An antibody Fv against a gammaproteobacterial HPt domain-containing protein

The target was an HPt domain-containing protein from Gammaproteobacteria, possibly one domain of the full protein. Its site combined helical surfaces with loops rich in acidic residues.

Target sequence: MSEYSYGWEKLHVSIHALAGPGTQSERLVNAVVFNLIHIDSGVDLPPSIRDEFEEFISYISSGEPKGEEGTVEAKVNTFSDFDLKLAVERIISFYDQVCRYMEPS

Starting Fv: VH: QVQLVQSGGGLVKPGGSLRLSCAASGFTLSNFPMSWIRQAPGKGLEWVSDIIDDNGHTEYADFVKGRLTISRDNVKNSMYLHMNSLRVEDTAVYYCARHDLYFNVWGQGTLVTVSA VL: EIVMTQSPGTLSLSPGETATLSCRASQMVSTYRVAWYQQRRGQAPRLLIYGASTRATDTPDRFRGSGSGTDFILTISRLEPEDFAVYYCQYSAGRPSTFGQGTKLEIK

Structure prediction before any mutation:
């Protein structure tokens, strides 16, 4: 197994979440909350993408909850359509980059 | 008001079984990763298990693998810790907790005592 | 496995004083994954600080978190009676997610 297989798996499943049912906001929140936050970037990701991934997670989890929601949903609730599109594209980019470290199957 | 209410603890002999319950109110439990964390008397906090969703995304600490099972009932908005083959060292207060990056909502704790 | 080591184990101070609690990770950790929890006697823990330095909603401003890399500090200024409790640091990303062993802040 590749040393980055856990990071790859969580990113892979997050792509499926982004392609799934619900609004784009809902899909983005689910992709992050159920998959990406479980990645330990220093262990699960190649060094070349660690800083950007850490910045992304810190950014998207920086919301201030006012009720039942978590920090990620709180942040995503502030997003414009452009912010949503950009966040989705960043996740796809992380996945693409990790795939380059994986053995062909 | 976001809240986790726990039940199901008690005294059991070594080798015995218990089911701990954790009921959520004020939020939908299935929208969040959920965890069990334990604290032996006079000791620190120790992670036990996570459940992410009903699709089988669960993780367990090595010291409990094969003996404890986490599950979730979305209709009852509750999660459970099914405990089997209990040992004296499993004696602790068990907390359920909700998290995104951190444990930001905690249940009140349930005492499990395992003694001969 | 990343081990979080807290010091001191017990800190005895008086109300009004300043407490300094240390937490050291066994290797470099992402700052955004470090949290501090307070546990008062007979109660569940509660989140105080996340991202090493950001106060949770109900955390008074006398609680300040700092640090990066392997060394993290919780400073509690102008200690109030309710601040005498046990404090845990946590690295939330590891498998397992790990807590420090705790620092007990007790009244002198």
């Amino acid at each position: 197994m590749s040393e980055y297989s856990y990071g790859w798996e969580k990113l892979h499943v997050s792509i499926h979440a982004l392609a799934g049912p619900g609004t784009q906001s809902e899909r983005l929140v689910n992709a992050v909350v159920f998959n990406l936050i479980h990645i330990d970037s220093g262990v699960d990701l190649p060094p070349s993408i660690r800083d950007e991934f850490e910045e992304f997670i810190s950014y998207i989890s920086s919301g201030e909850p006012k009720g039942e929601e978590g920090t990620v949903e709180a942040k995503v609730n502030t997003f414009s359509d452009f912010d949503l599109k950009l966040a989705v594209e960043r996740i796809i980019s992380f996945y693409d980059q990790v795939c380059r470290y994986m053995e062909p199957s | 008001q976001v809240q986790l209410v726990q039940s199901g603890g008690g005294l059991v002999k070594p080798g015995g079984s218990l089911r701990l319950s954790c009921a959520a109110s004020g939020f939908t439990l299935s929208n969040f990763p959920m965890s069990w964390i334990r604290q032996a008397p006079g000791k620190g906090l120790e992670w036990v298990s996570d459940i992410i969703d009903d699709n089988g995304h669960t993780e367990y600490a090595d010291f409990v693998k094969g003996r404890l099972t986490i599950s979730r009932d979305n209709v009852k908005n509750s999660m459970y810790l099914h405990m089997n083959s209990l040992r004296v060292e499993d004696t602790a207060v068990y907390y359920c907790a909700r998290h995104d990056l951190y444990f930001n909502v905690w249940g009140q704790g349930t005492l499990v005592t395992v003694s001969a | 496995e990343i081990v979080m080591t807290q010091s001191p184990g017990t800190l005895s101070l008086s109300p009004g004083e300043t407490a300094t609690l240390s937490c050291r990770a066994s290797q470099m950790v992402s700052t955004y994954r470090v949290a501090w929890y307070q546990q008062r006697r007979g109660q569940a823990p509660r989140l105080l600080i996340y991202g090493a330095s950001t106060r949770a909603t109900d955390t008074p401003d006398r609680f300040r978190g700092s640090g990066s890399g392997t060394d993290f500090i919780l400073t509690i200024s102008r200690l109030e009676p309710e601040d005498f409790a046990v404090y845990y640091c946590q690295y939330s990303a590891g498998r397992p997610s790990t807590f420090g062993q705790g620092t007990k802040l007790e009244i002198k």

All structures and binding effects described here were computed rather than measured. Numbering is sequential along each chain, and antibody residues carry their chain's name.

Initially, the heavy chain covered the target's Val33, Phe34 and His38 and its Glu68–Thr71 loop, while the light chain met Asp40, Asp44 and the helix bearing Glu54. Each variant was compared with the template, the best design so far, which stayed in place unless replaced.

Heavy-chain Gly26Asp in CDR-H1 with Ile52Arg in CDR-H2 was computed to be unfavorable. The isoleucine had rested against the target's His38; in an altered pose, the arginine reached its Tyr6 and paired with Asp44. The aspartate lost glycine's faint contact with target Glu68, possibly through charge repulsion.

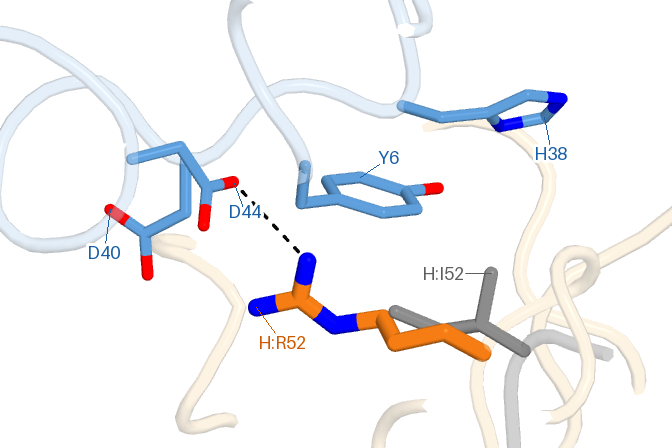
Heavy-chain Ile52Arg near target Tyr6, His38 and Asp44, with the old binder laid onto the new pose (old side chain gray, new orange, target blue). Each close-up shows one of several predicted models, with close polar atoms joined by dashes; the text goes by what most predictions agree on, which may be fewer bonds.

With light-chain Ser30Gly in CDR-L1 and Gly94Lys in CDR-L3, predicted affinity fell. Glycine gave up serine's hydrogen bonds to the target's Ser41 and Glu54, while the lysine settled against its His38. The missing hydroxyl was a plausible cause, though neither mutation was tested alone.

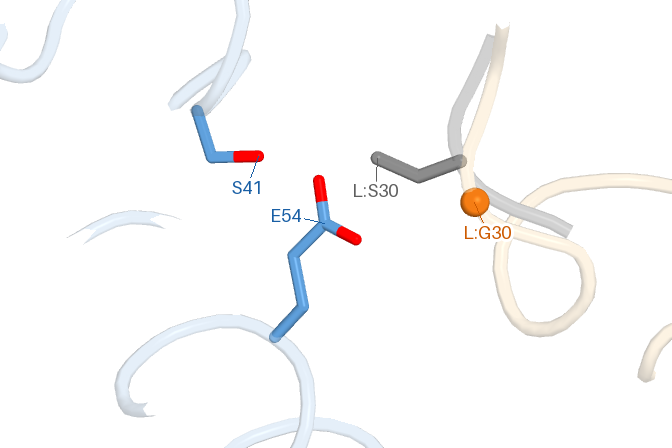
Light-chain Ser30Gly beside target Ser41 and Glu54.

Light-chain Tyr32Phe in CDR-L1 plus Ser92Asp in CDR-L3 was computed to be favorable, and both entered the template. Phenylalanine kept tyrosine's packing against the target's Glu54, Ile57 and Ser58, and position 92 had no stable contact either way. Nearby, light-chain Arg33 traded its contacts with target Ile37 for a salt bridge to Glu54. That rearrangement may have helped, but neither mutation could be credited separately.

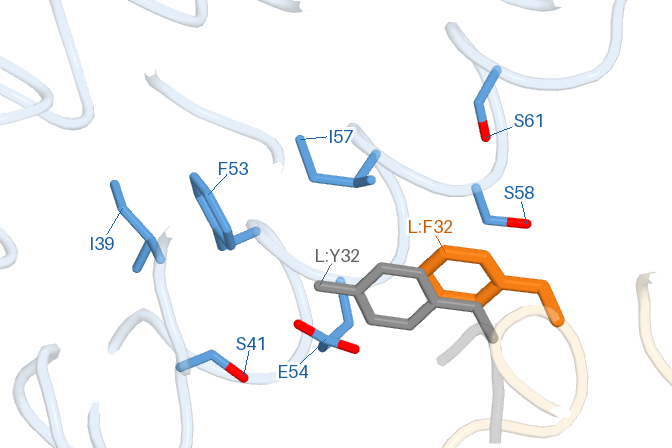
Light-chain Tyr32Phe with target Glu54, Ile57 and Ser58.

Light-chain Ala93Ser, in CDR-L3, left predicted affinity essentially unchanged and was not retained. Both small side chains only grazed the target's Ile39 and Asp40.

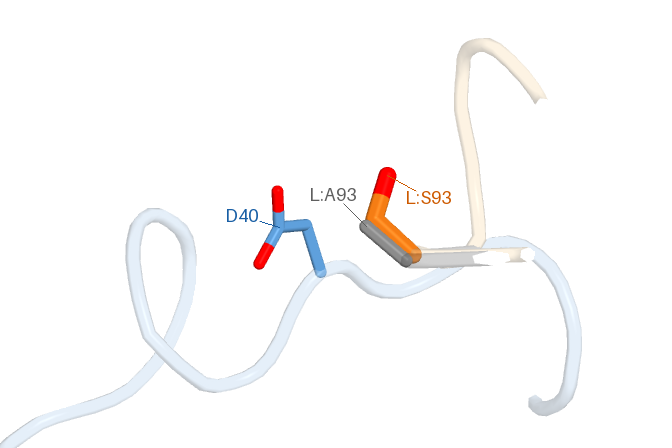
Light-chain Ala93Ser beside target Asp40.

Heavy-chain His57Tyr in CDR-H2 with Asp100Thr in CDR-H3 was computed to be strongly unfavorable. The tyrosine found the target's Tyr6, but threonine lost aspartate's packing on target Gly70 and Thr71 and its hydrogen bonds to the Thr71 backbone and side chain. Releasing that loop probably contributed, since threonine lacks the carboxylate that held it.

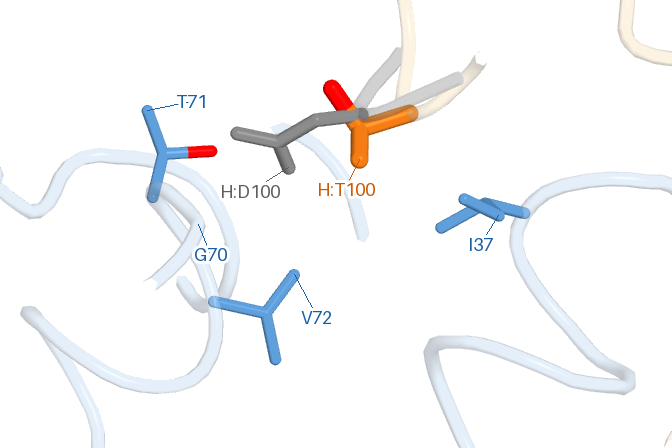
Heavy-chain Asp100Thr near target Ile37, Gly70 and Thr71.

After light-chain Ser30Ala alone, predicted affinity fell sharply. Serine had donated a hydrogen bond to the target's Glu54, which alanine merely brushed. Because the two differ only by a hydroxyl, that bond appeared important.

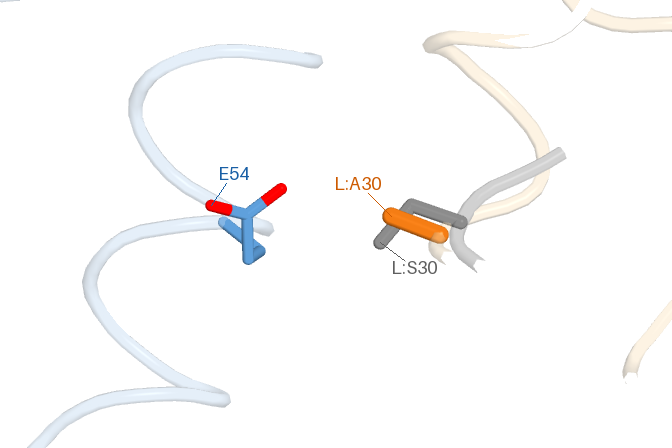
Light-chain Ser30Ala beside target Glu54.

Light-chain Ser30Tyr raised predicted affinity and joined the template. In place of serine's bond to the target's Glu54, tyrosine packed against that residue and hydrogen-bonded to target Asp51. It apparently offered both a ring to lie on the helix and a hydroxyl to reach another carboxylate.

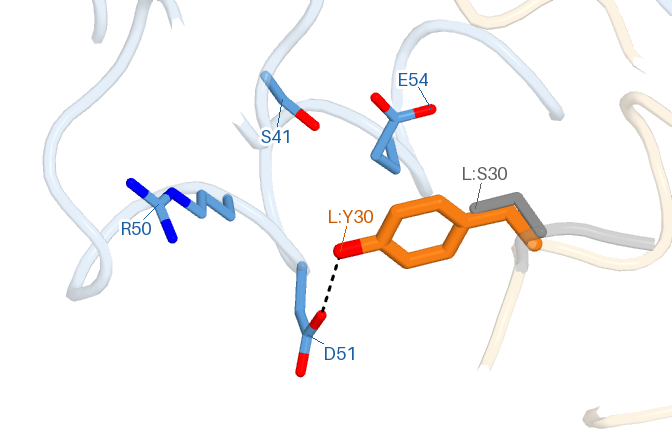
Light-chain Ser30Tyr with target Asp51 and Glu54.

Light-chain Tyr30Lys was computed to be unfavorable. Lysine still lay against the target's Glu54 and turned the Asp51 hydrogen bond into a salt bridge, while the heavy chain lost its packing on target Glu69. An exposed ion pair on a flexible side chain may have been worth less than the rigid ring.

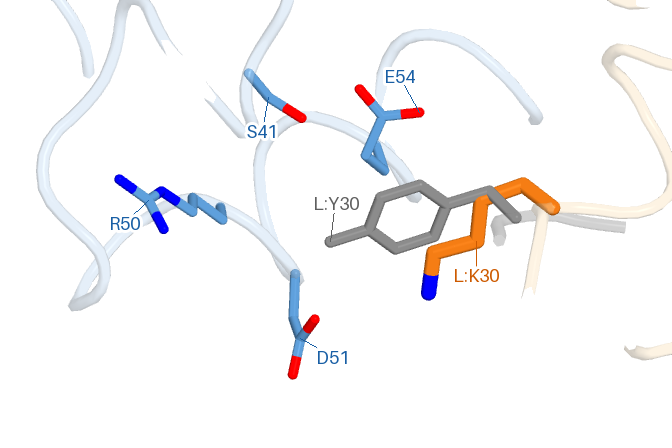
Light-chain Tyr30Lys with target Asp51 and Glu54.

When heavy-chain Pro33Met in CDR-H1 was combined with Asp100Ala, predicted affinity dropped steeply, and the complex could not be modelled with confidence. Proline had sat against the target's Val33 and His38, and aspartate had held its Thr71. Disturbing both footholds was presumably too much, although their shares remained unknown.

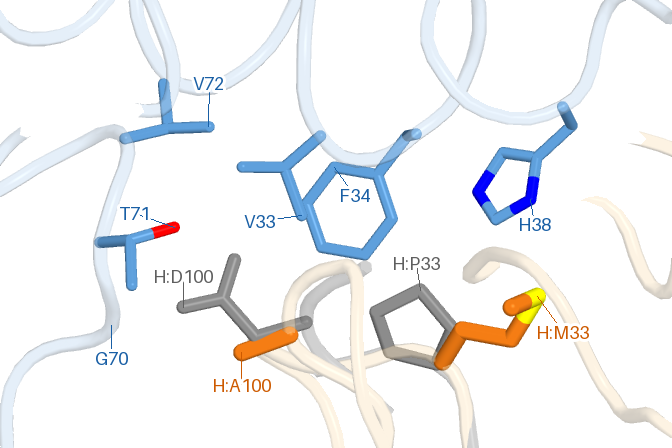
Heavy-chain Pro33Met and Asp100Ala laid onto the earlier pose, near target Val33, His38 and Thr71.

With heavy-chain His57Asn and light-chain Ala93Ser together, predicted affinity rose, and the pair was carried forward. Asparagine hydrogen-bonded to the target's Lys10, as histidine had, and serine again only skimmed its Ile39 and Asp40. The serine's neutrality on an earlier template pointed tentatively to the asparagine, but the contacts did not explain the gain.

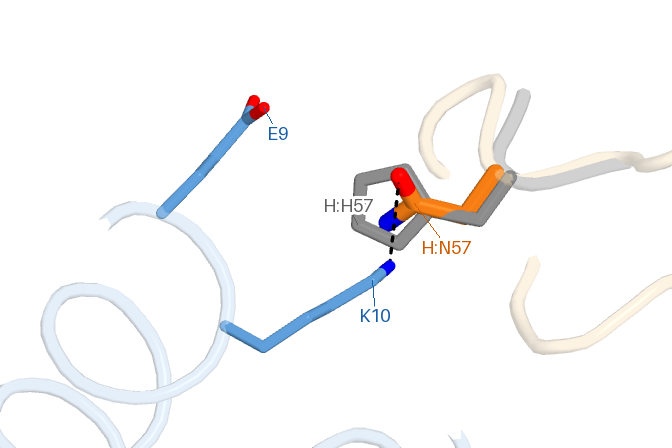
Heavy-chain His57Asn near target Glu9 and Lys10.

Heavy-chain Tyr102Phe, in CDR-H3, was computed to be about neutral and was set aside. Tyrosine's marginal contact with the target's Thr71 disappeared, suggesting that its hydroxyl had contributed little.

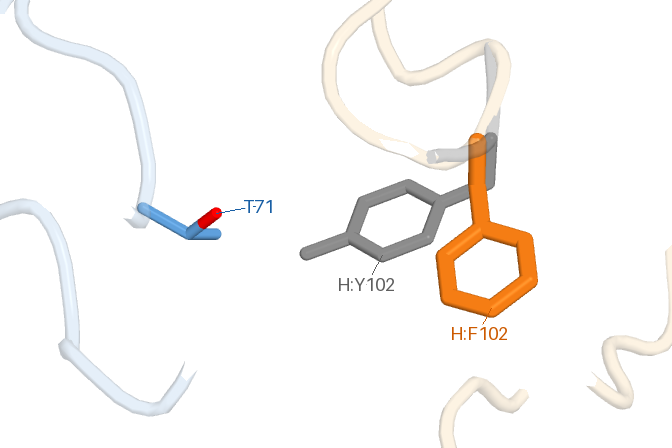
Heavy-chain Tyr102Phe near target Thr71.

Light-chain Phe32Val lowered predicted affinity. Valine still touched the target's Ile57 and Ser58 but no longer covered Glu54, and heavy-chain hydrogen bonds to the side chains of target Tyr6 and Thr71 were lost. The short, branched residue seemed unable to span the helix as a ring did.

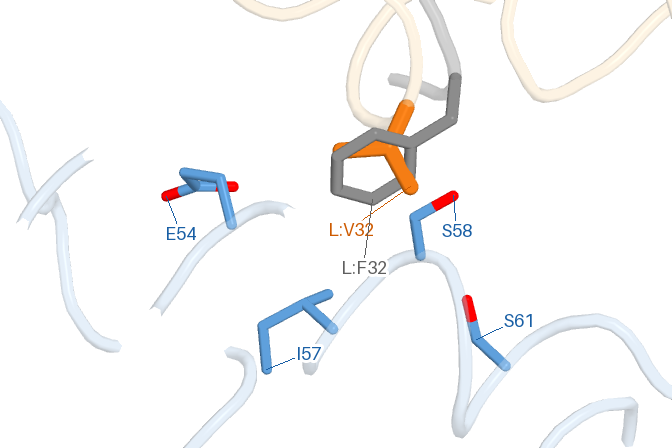
Light-chain Phe32Val with target Glu54, Ile57 and Ser58.

Heavy-chain Asp54Asn in CDR-H2 made little difference to predicted affinity and was not adopted. Unlike the aspartate, asparagine packed against the target's Phe34, but heavy-chain Ile52 left that ring and heavy-chain Asn57 released target Lys10. Gains and losses may have cancelled.

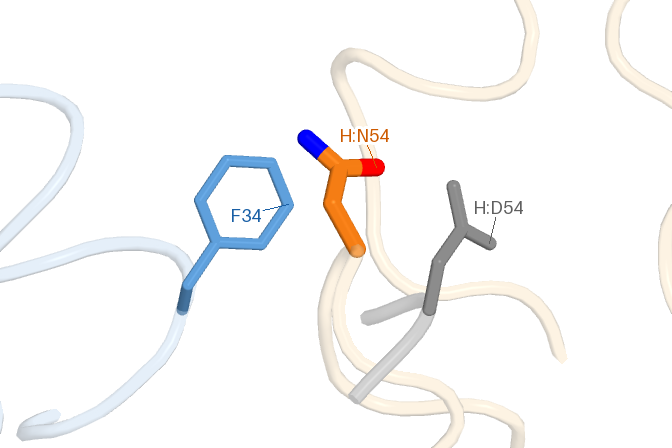
Heavy-chain Asp54Asn beside target Phe34.

Light-chain Thr54Leu, in CDR-L2, was computed to be unfavorable. Neither residue made lasting contact with the target, so any effect was probably indirect. Light-chain Phe32 shifted from target Glu54 toward Ser61 and Ser62, and heavy-chain Glu59 lost its bond to target Tyr6.

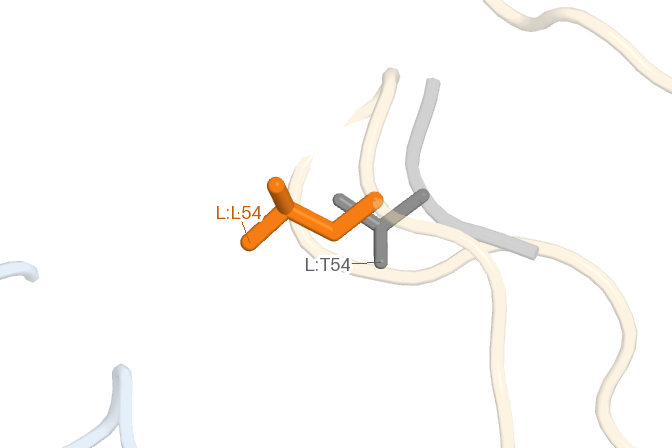
Light-chain Thr54Leu, with no target residue close enough to draw.

On introducing light-chain Tyr30Trp, predicted affinity fell markedly. Tryptophan packed broadly against the target's Ser41, Phe53, Glu54 and Ile57, but forfeited the hydrogen bond to Asp51. Heavy-chain Leu101 also lost target Ile57. The added bulk apparently could not replace a well-placed hydroxyl.

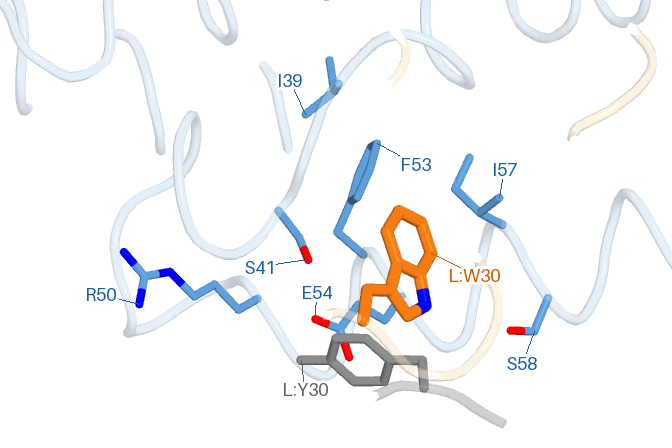
Light-chain Tyr30Trp among target Ser41, Phe53, Glu54 and Ile57.

Light-chain Gly94Phe was computed to be highly unfavorable. Glycine had lightly touched the target's Ile37–Asp40 stretch; phenylalanine pressed on Ile37 and His38, and the heavy chain lost its hydrogen bonds to target Tyr6 and Lys10. The ring may have crowded the interface or strained a turn that needed glycine.

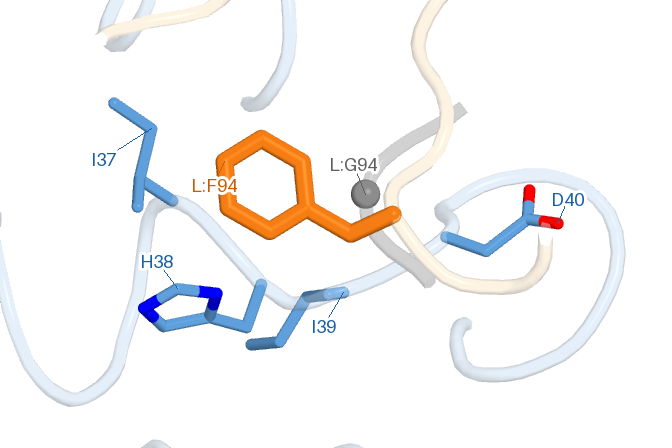
Light-chain Gly94Phe with target Ile37, His38, Ile39 and Asp40.

For heavy-chain Asn57Lys with Arg98Gln in CDR-H3, predicted affinity fell a long way. Lysine lost asparagine's bond to the target's Lys10 and brought a like charge near it. Glutamine kept arginine's bond to the backbone of target Glu68 but removed a positive charge beside that acidic loop. Either could have been costly.

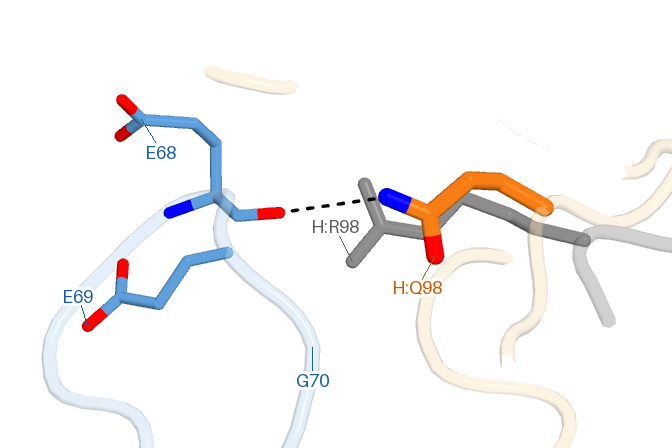
Heavy-chain Arg98Gln near target Glu68, Glu69 and Gly70.

Light-chain Arg95Gly, in CDR-L3, was computed to be roughly neutral and was not kept. Arginine's packing on the target's Tyr6 and its salt bridge to Asp44 both vanished, leaving glancing contacts with His38 and Asp40. These interactions perhaps only repaid the cost of ordering and desolvating a long side chain.

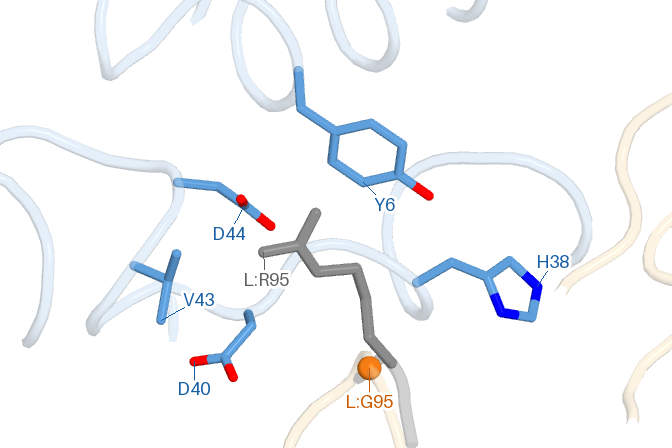
Light-chain Arg95Gly near target Tyr6, His38, Asp40 and Asp44.

The best design overall carried heavy-chain His57Asn and light-chain Ser30Tyr, Tyr32Phe, Ser92Asp and Ala93Ser. Its predicted affinity was far above that of the starting Fv, and its interface was modelled with confidence.

Final Fv: VH: QVQLVQSGGGLVKPGGSLRLSCAASGFTLSNFPMSWIRQAPGKGLEWVSDIIDDNGNTEYADFVKGRLTISRDNVKNSMYLHMNSLRVEDTAVYYCARHDLYFNVWGQGTLVTVSA VL: EIVMTQSPGTLSLSPGETATLSCRASQMVYTFRVAWYQQRRGQAPRLLIYGASTRATDTPDRFRGSGSGTDFILTISRLEPEDFAVYYCQYDSGRPSTFGQGTKLEIK

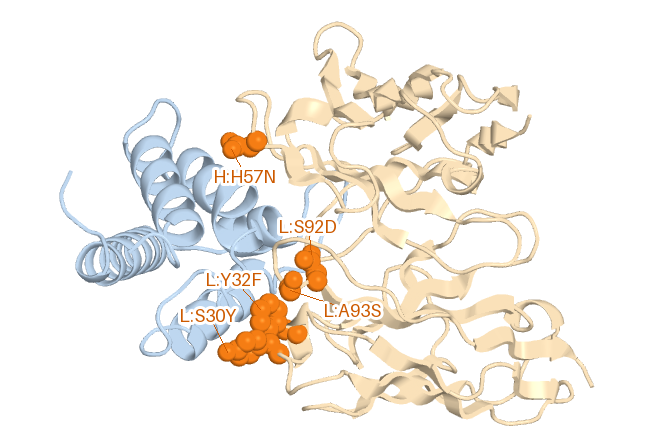
The final complex, with the target pale blue, the binder pale orange and side chains that differ from the start as orange spheres.

On the target's Asp51–Ser58 helix, the predictions favored tyrosine at light-chain 30, hydrogen-bonding to target Asp51, and an aromatic ring at light-chain 32, with light-chain Arg33 pairing to target Glu54. Alanine, lysine and tryptophan at the first position and valine at the second were all disfavored.

Elsewhere, the favored design held the target's Glu68–Thr71 loop with heavy-chain Arg98 and Asp100, and met its Lys10 with a neutral hydrogen-bond acceptor at heavy-chain 57. Heavy-chain Pro33, Ile52 and Leu101 supplied nonpolar packing around target Val33, Phe34, Ile37, His38 and Ile57. Evidence for the heavy-chain preferences was less direct, coming from paired mutations or contacts alone.

The predictions also favored leaving light-chain Gly94 small and light-chain Thr54 unchanged, while light-chain Arg95 appeared dispensable. Extra bulk or a new salt bridge was no guarantee of improvement: what this target seemed to reward was well-fitted rings and precisely placed hydrogen bonds.